# Nanobody variants against holo-[acyl-carrier-protein] synthase

A loop phenylalanine marks one side of the site examined here on holo-[acyl-carrier-protein] synthase from Actinomycetota. The site also includes hydrophobic and charged residues from helices and a short stretch of strand. All structures and binding outcomes below come from a structure prediction model, and none is measured.

Target sequence: MIGLGIDAVEVDRFRRTLARTPGIRARLFTPAELEYVSAKADPAPSLAARFAAREAVMKALGVGLGAFGFHDVSVMVETSGQPRLLVSGRAAELSDAAGVTRWHLSITHVDLVAIAAAAAL

Starting nanobody sequence: EVQLVESGGGLVQPGRSLTLSCAASGSTDGDPFMGWYRQAPGKQRELVAAIVIVRTKYADSVKGRFTISRDNAKNSIYLQMNSLRPEDTALYYCARKYDWGDPDAYWGQGTQVTVSS

The predicted pose of the binder on its target:
Amino acid sequence: MIGLGIDAVEVDRFRRTLARTPGIRARLFTPAELEYVSAKADPAPSLAARFAAREAVMKALGVGLGAFGFHDVSVMVETSGQPRLLVSGRAAELSDAAGVTRWHLSITHVDLVAIAAAAAL
Amino acid sequence: EVQLVESGGGLVQPGRSLTLSCAASGSTDGDPFMGWYRQAPGKQRELVAAIVIVRTKYADSVKGRFTISRDNAKNSIYLQMNSLRPEDTALYYCARKYDWGDPDAYWGQGTQVTVSS
């Protein structure tokens, strides 16, 4: 295992941030991620988990703020329901340079908090 | 066009406090990154503090002494600098980015902070 990152995001605080800044959703999340949550009555927990996944990837690679773009890491959901990381652009370059060949992702959310863990193998 | 105007710099004695302000003209809607950088003579520009969505980040050298805050209604961020030291002497820049990985940031002109006896 090359690296492991974990991050937790408070859901209510994240919801308020999204509501306060309407244009921020498209900046943070890919069209595919936004489409996935479009049918949800409350997308905030799912989006908070996806933000946490980006932070978890940064921690797993040991890189700092600004190392890759928000859209360079995203979460796709397989037909099985299993979430997976999609890593592209600058994040893929950093991942390859670190010798990462595979990512595992685990995400969960409860009423108050969303958590993501990303393992770089 | 977005312009950033820093203010609040000056000459202060060690141990004193200053508050820097950065006001943005124009829309900041959808800007996930706002932060403070500083550049001392002969050194590279370094991150001091940033707000990234719901997260704040600080350089190790300023943790516990500096606090960043944001007032979205005024399109402004602030840097409260307590317990100032001579090594905090630098030109302080405000920055905005649409994406934290975007090399194209909006920069202010900078405000000078000088900490000396």

Numbering is sequential along each chain and follows no antibody scheme. In the starting complex, that phenylalanine, target F70, touches all three binding loops through binder P32 (CDR1), V52 (CDR2), D99 and W100 (both CDR3). CDR2 also forms salt bridges with target D7 and E55.

## I53V

The CDR2 mutation I53V ranks about level with the starting design. Isoleucine rests against target I24, L28 and F51, and valine keeps these contacts while adding F14. This hydrophobic patch appears to accept either branched side chain. The starting design remains the best design so far.

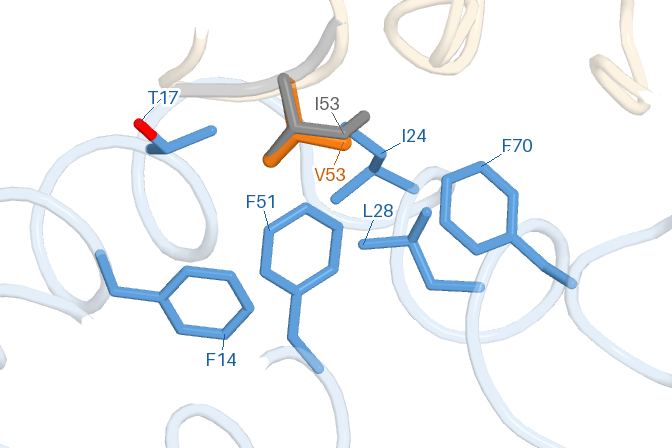
I53V, with the old side chain in gray, the new one in orange and target residues including F14, I24, L28 and F51 in blue. Here and below, any dashes link polar atoms that lie close in one sampled model; the text follows the consensus of the predictions, so the two can differ.

## F33Y and I53V

Pairing F33Y in CDR1 with I53V leaves predicted binding essentially unchanged. Tyrosine lies against target L65 as phenylalanine does, and its hydroxyl gains no hydrogen bond to the target. Valine again adds target F14, while binder P32 reaches target I24 and R27 and binder W100 reaches target F51. These extra contacts bring no clear advantage, and the pair is not kept.

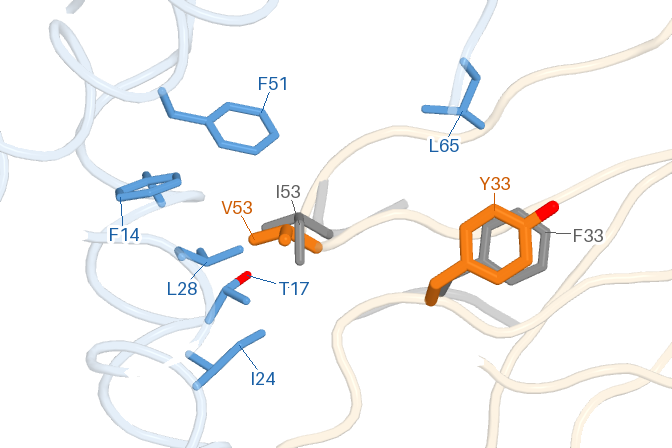
F33Y and I53V with target F14, I24, L28, F51 and L65.

## D29F

D29F, in CDR1, is predicted to be harmless but no improvement. The aspartate only grazes target T21, P22 and G23, and phenylalanine finds no lasting partner. Elsewhere, binder G30 gains a backbone hydrogen bond to target T21 and binder I53 meets target T17, but framework R70 approaches the like-charged target R20. These changes may offset one another.

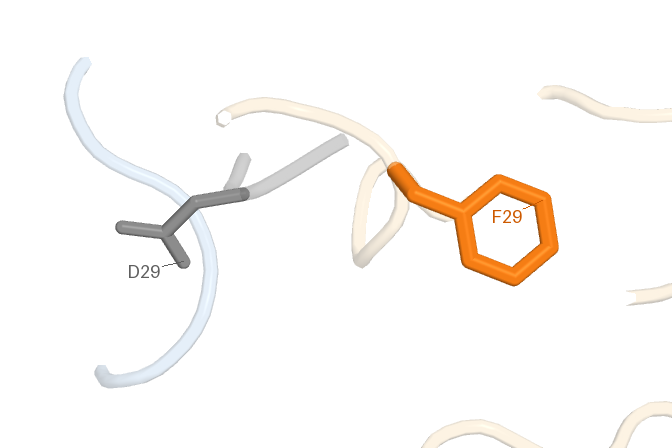
D29F, with the old binder laid onto the new pose and no target residue near enough to draw.

## P32W and A50I

The variant with P32W in CDR1 and A50I in CDR2 ranks alongside the starting design. Whereas proline touches target F70, tryptophan lies against T17, R20, T21 and I24 and hydrogen bonds to T21. Binder F33 shifts from target L65 to F70, and position 50 only skims L65 with either side chain. The contacts seem to be rearranged without net benefit, and neither mutation is retained.

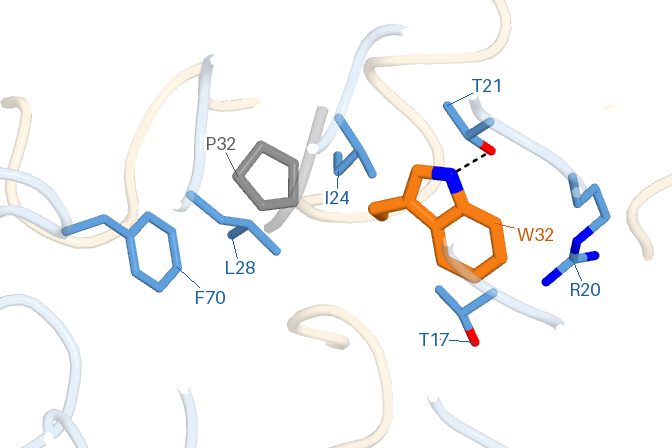
P32W with target T17, R20, T21, I24 and F70.

## V52I

Predicted binding is about the same with V52I in CDR2. Valine contacts target L65 and F70, while the larger isoleucine contacts only L65. The extra carbon appears to be tolerated without adding useful packing, so valine stays.

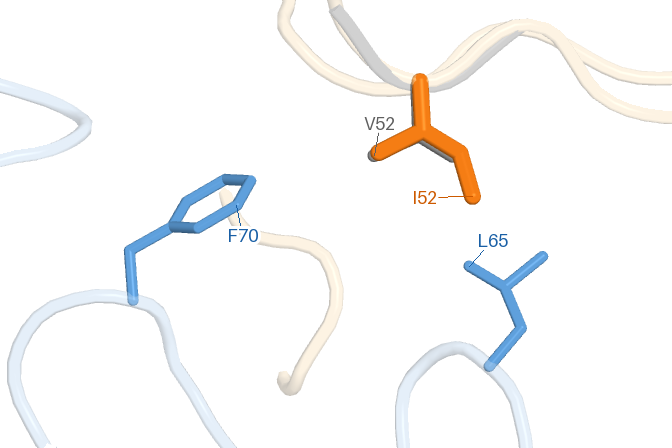
V52I beside target L65 and F70.

## D29M

D29M has no clear effect on the ranking. Methionine makes no persistent contact in place of the aspartate's marginal ones. Nearby in CDR1, P32 trades target F70 for T21 and I24, and F33 trades target L65 for I24, while binder W100 loses target G66. A hydrophobic side chain at position 29 again seems to offer nothing, and the starting design is still the best design so far.

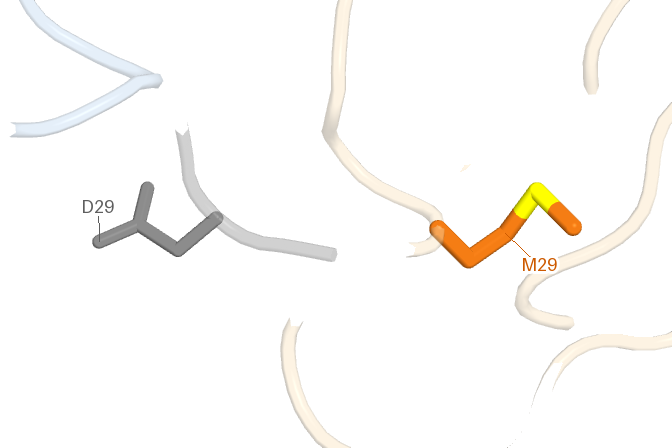
D29M, with the old binder overlaid on the new pose and no target residue within drawing range.

## D31L and I53V

With D31L in CDR1 and I53V together, the nanobody is predicted to bind far better. Binder D31 has no stable target contact, and leucine only brushes target I24. At position 53, valine keeps target L28 and F51 and exchanges I24 for F14. Other CDR1 residues gain contacts: D29 hydrogen bonds to the backbone of target G23, and P32 settles against target I24 and R27.

Because I53V alone is neutral, the gain probably requires D31L, although that mutation is not tested separately. Removing a charge beside a hydrophobic patch may help the loop seat itself. Both mutations are carried forward.

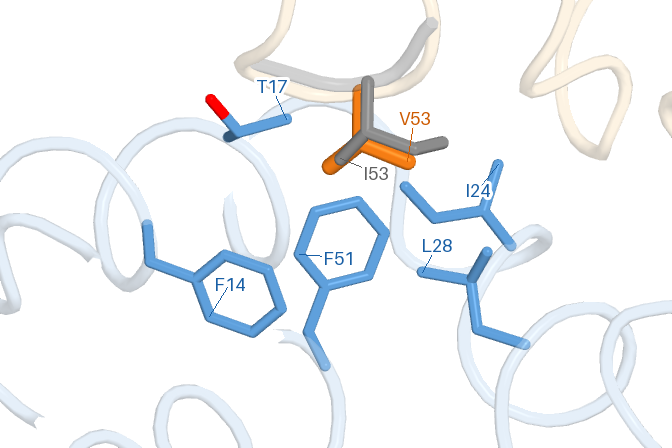
I53V among target F14, T17, I24, L28 and F51.

## G30F

G30F ranks lower than the best design so far. This CDR1 glycine lightly touches target G23, I24 and R27, whereas phenylalanine presses against T17, T21 and I24. However, binder D29 loses its hydrogen bond to target G23, P32 loses target I24, and binder R55 loses target F51. The ring probably makes room for itself by disturbing the loop, and glycine is retained.

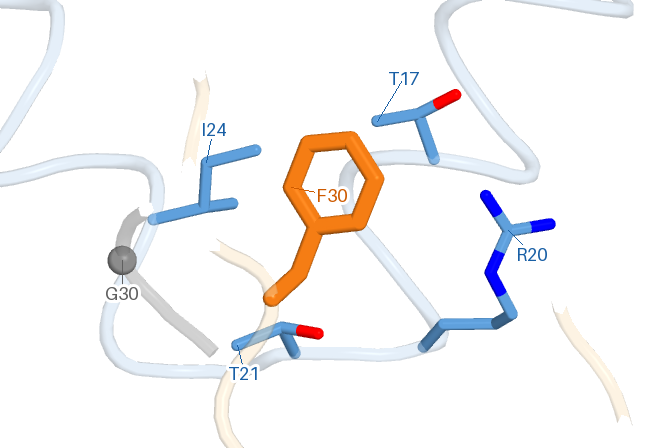
G30F with target T17, R20, T21 and I24, the old binder laid onto the new pose.

## V54D

Predicted binding is far weaker after V54D in CDR2. Valine sits against target R13, F14 and T17. Aspartate forms a salt bridge with R13 but gives up the other two, and framework N72 parts from target R20, although binder V53 picks up T17. The salt bridge apparently cannot repay the cost of placing a carboxylate on a partly hydrophobic surface. The mutation is dropped.

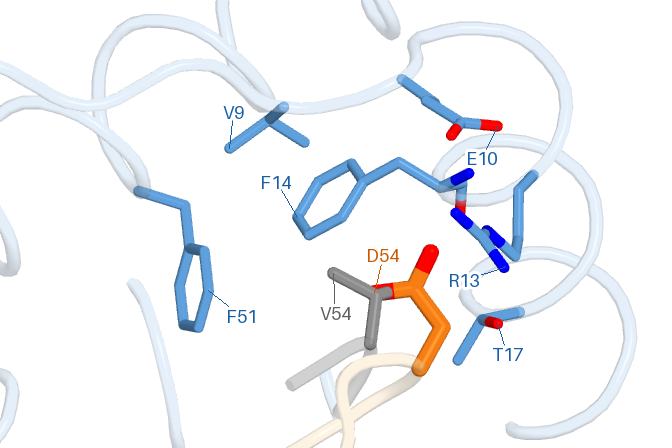
V54D with nearby target residues including E10, R13, F14 and T17.

## V52F

V52F is predicted to be very harmful. Phenylalanine retains the valine's contacts with target L65 and F70 and extends to L28 and F51. Meanwhile, binder P32 loses target L28 and F70, and binder F33 loses target L65. Since isoleucine is tolerated here in the starting design, the likely problem is size, with the ring taking space that CDR1 otherwise fills. Valine stays.

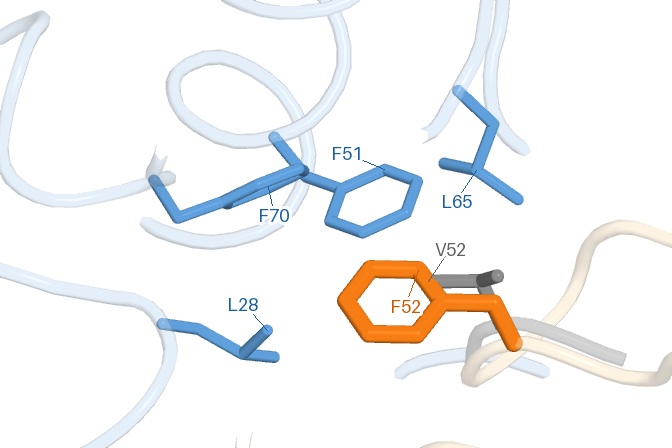
V52F with target L28, F51, L65 and F70.

## D29S

The D29S variant is predicted to bind worse. In the best design so far, the aspartate rests on target T21 and hydrogen bonds to the backbone of G23. Serine maintains neither contact, perhaps because it is too short. Binder R55 also loses target F51, and binder N72 loses target R20. The earlier, neutral replacements of D29 are made in a design without this hydrogen bond, which may explain the difference.

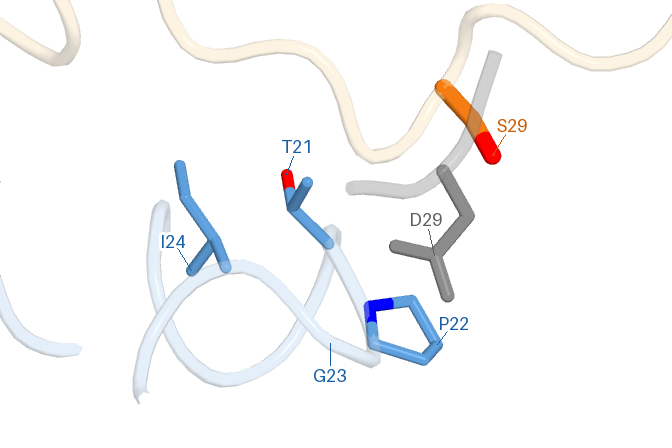
D29S beside target T21, P22, G23 and I24.

## D29P

D29P also ranks lower. Proline has no side-chain group for hydrogen bonding, and the contacts with target T21 and G23 disappear with no other contact changes. This supports the inference that the aspartate matters once CDR1 is positioned to use it, and D29 is kept.

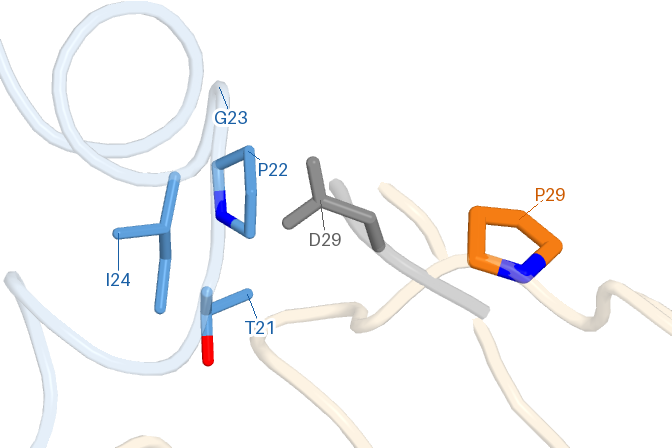
D29P beside target T21, P22, G23 and I24.

## R55K

R55K, in CDR2, strengthens predicted binding. Lysine preserves the arginine's salt bridge with target D7 and its hydrogen bond to the backbone of A8, both on the strand. It gives up target F51, while binder V53 gains target T17. The smaller cation may fit more easily, though the contacts do not clearly explain the gain. R55K joins D31L and I53V in the best design so far.

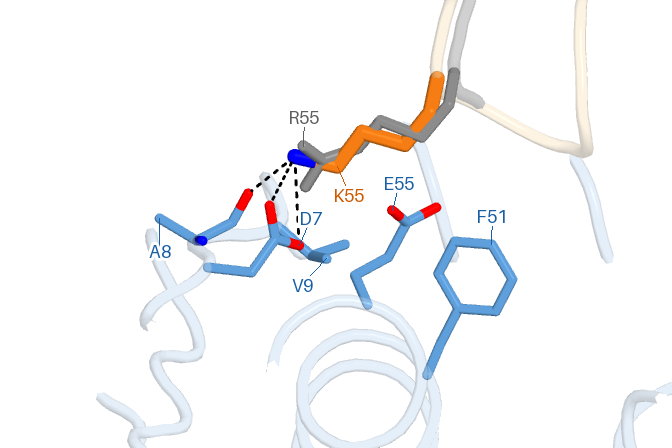
R55K with target D7, A8, V9, F51 and E55.

## K57Y

K57Y, also in CDR2, is predicted to be helpful. Lysine forms a salt bridge with target E55 and touches L65. Tyrosine instead hydrogen bonds to E55 and lies against both residues, while binder F33 loses its contact with L65. A ring tipped with a hydroxyl plausibly suits a spot where an acid adjoins a leucine. The mutation is carried forward.

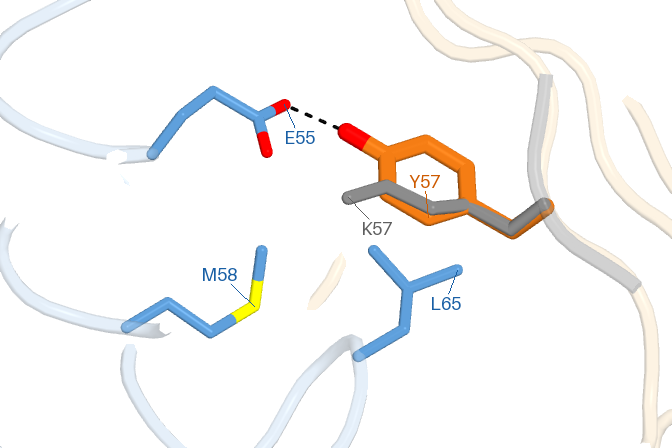
K57Y with target E55, M58 and L65.

## Y57K and G101Y

Combining Y57K with G101Y in CDR3 gives a lower-ranking variant. Lysine restores the salt bridge with target E55, and binder F33 regains target L65. Where glycine only skims target G66 and F68, Y101 packs against both and hydrogen bonds to target R90. Its neighbor W100, however, loses target G66 and G69 and its hydrogen bond to the F68 backbone.

Reversing K57Y probably contributes to the decline, and the disturbance of W100 may too, but the effect of G101Y is not isolated. Neither mutation is kept.

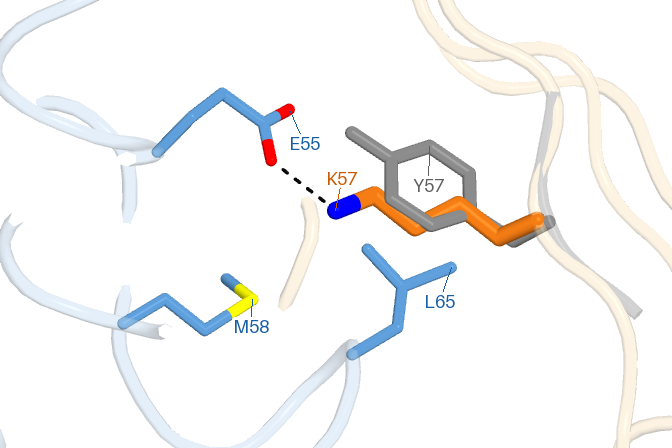
Y57K with target E55, M58 and L65.

## P32S and D99N

Predicted binding weakens with P32S in CDR1 and D99N in CDR3. Proline contacts target I24, R27, L28 and F70, of which serine keeps only I24. Aspartate lies against target G69 and F70 and hydrogen bonds to the F70 backbone, whereas asparagine merely grazes F70. Binder W100 also loses target R54 and G69. Both mutations thin the interface around F70, so either or both could be responsible, and neither is retained.

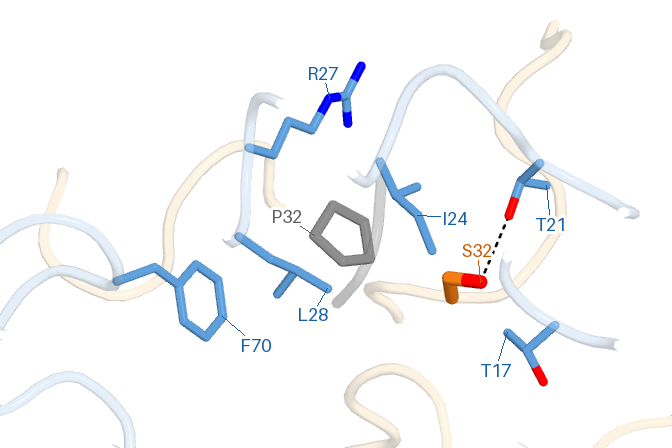
P32S with target residues including I24, R27, L28 and F70.

## The resulting design and its interface

The best design overall carries D31L, I53V, R55K and K57Y. It ranks far higher than the starting design, and its interface is predicted with confidence.

Final nanobody sequence: EVQLVESGGGLVQPGRSLTLSCAASGSTDGLPFMGWYRQAPGKQRELVAAIVVVKTYYADSVKGRFTISRDNAKNSIYLQMNSLRPEDTALYYCARKYDWGDPDAYWGQGTQVTVSS

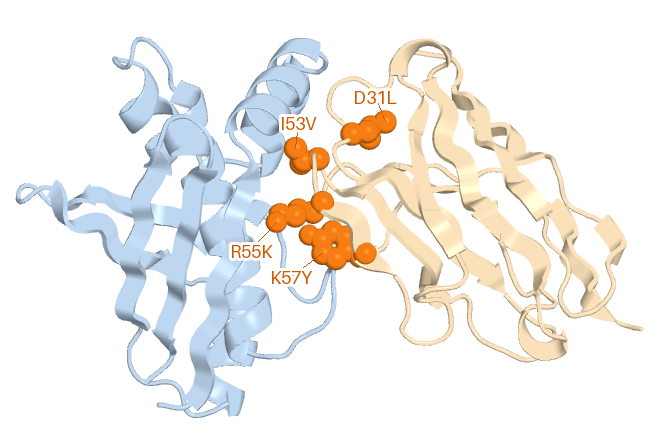
The whole final complex, with the target in pale blue, the binder in pale orange and side chains that differ from the start as orange spheres.

The predictions favor compact hydrophobic side chains at binder positions 52 to 54, covering target F14, I24, L28, F51, L65 and F70. Beside this core, they prefer lysine to arginine at position 55, facing target D7 and A8, and tyrosine to lysine at position 57, facing target E55 and L65.

In CDR1, the favored combination is aspartate at 29 for the target G23 backbone, glycine at 30, leucine at 31 (tested with valine at 53) and proline at 32. In CDR3, D99 and W100 hydrogen bond to the backbone of the target loop bearing F68 and F70. W100 also packs broadly there, although no variant replaces it.

The predictions most strongly disfavor an aromatic ring at binder position 52 and an acid at 54. They also argue against a bulky residue at 30, replacing D29 once its hydrogen bond has formed, and the paired loss of P32 and D99. On this target, they tend to favor side chains that leave their neighbors' contacts intact over larger ones that gain contacts at those neighbors' expense.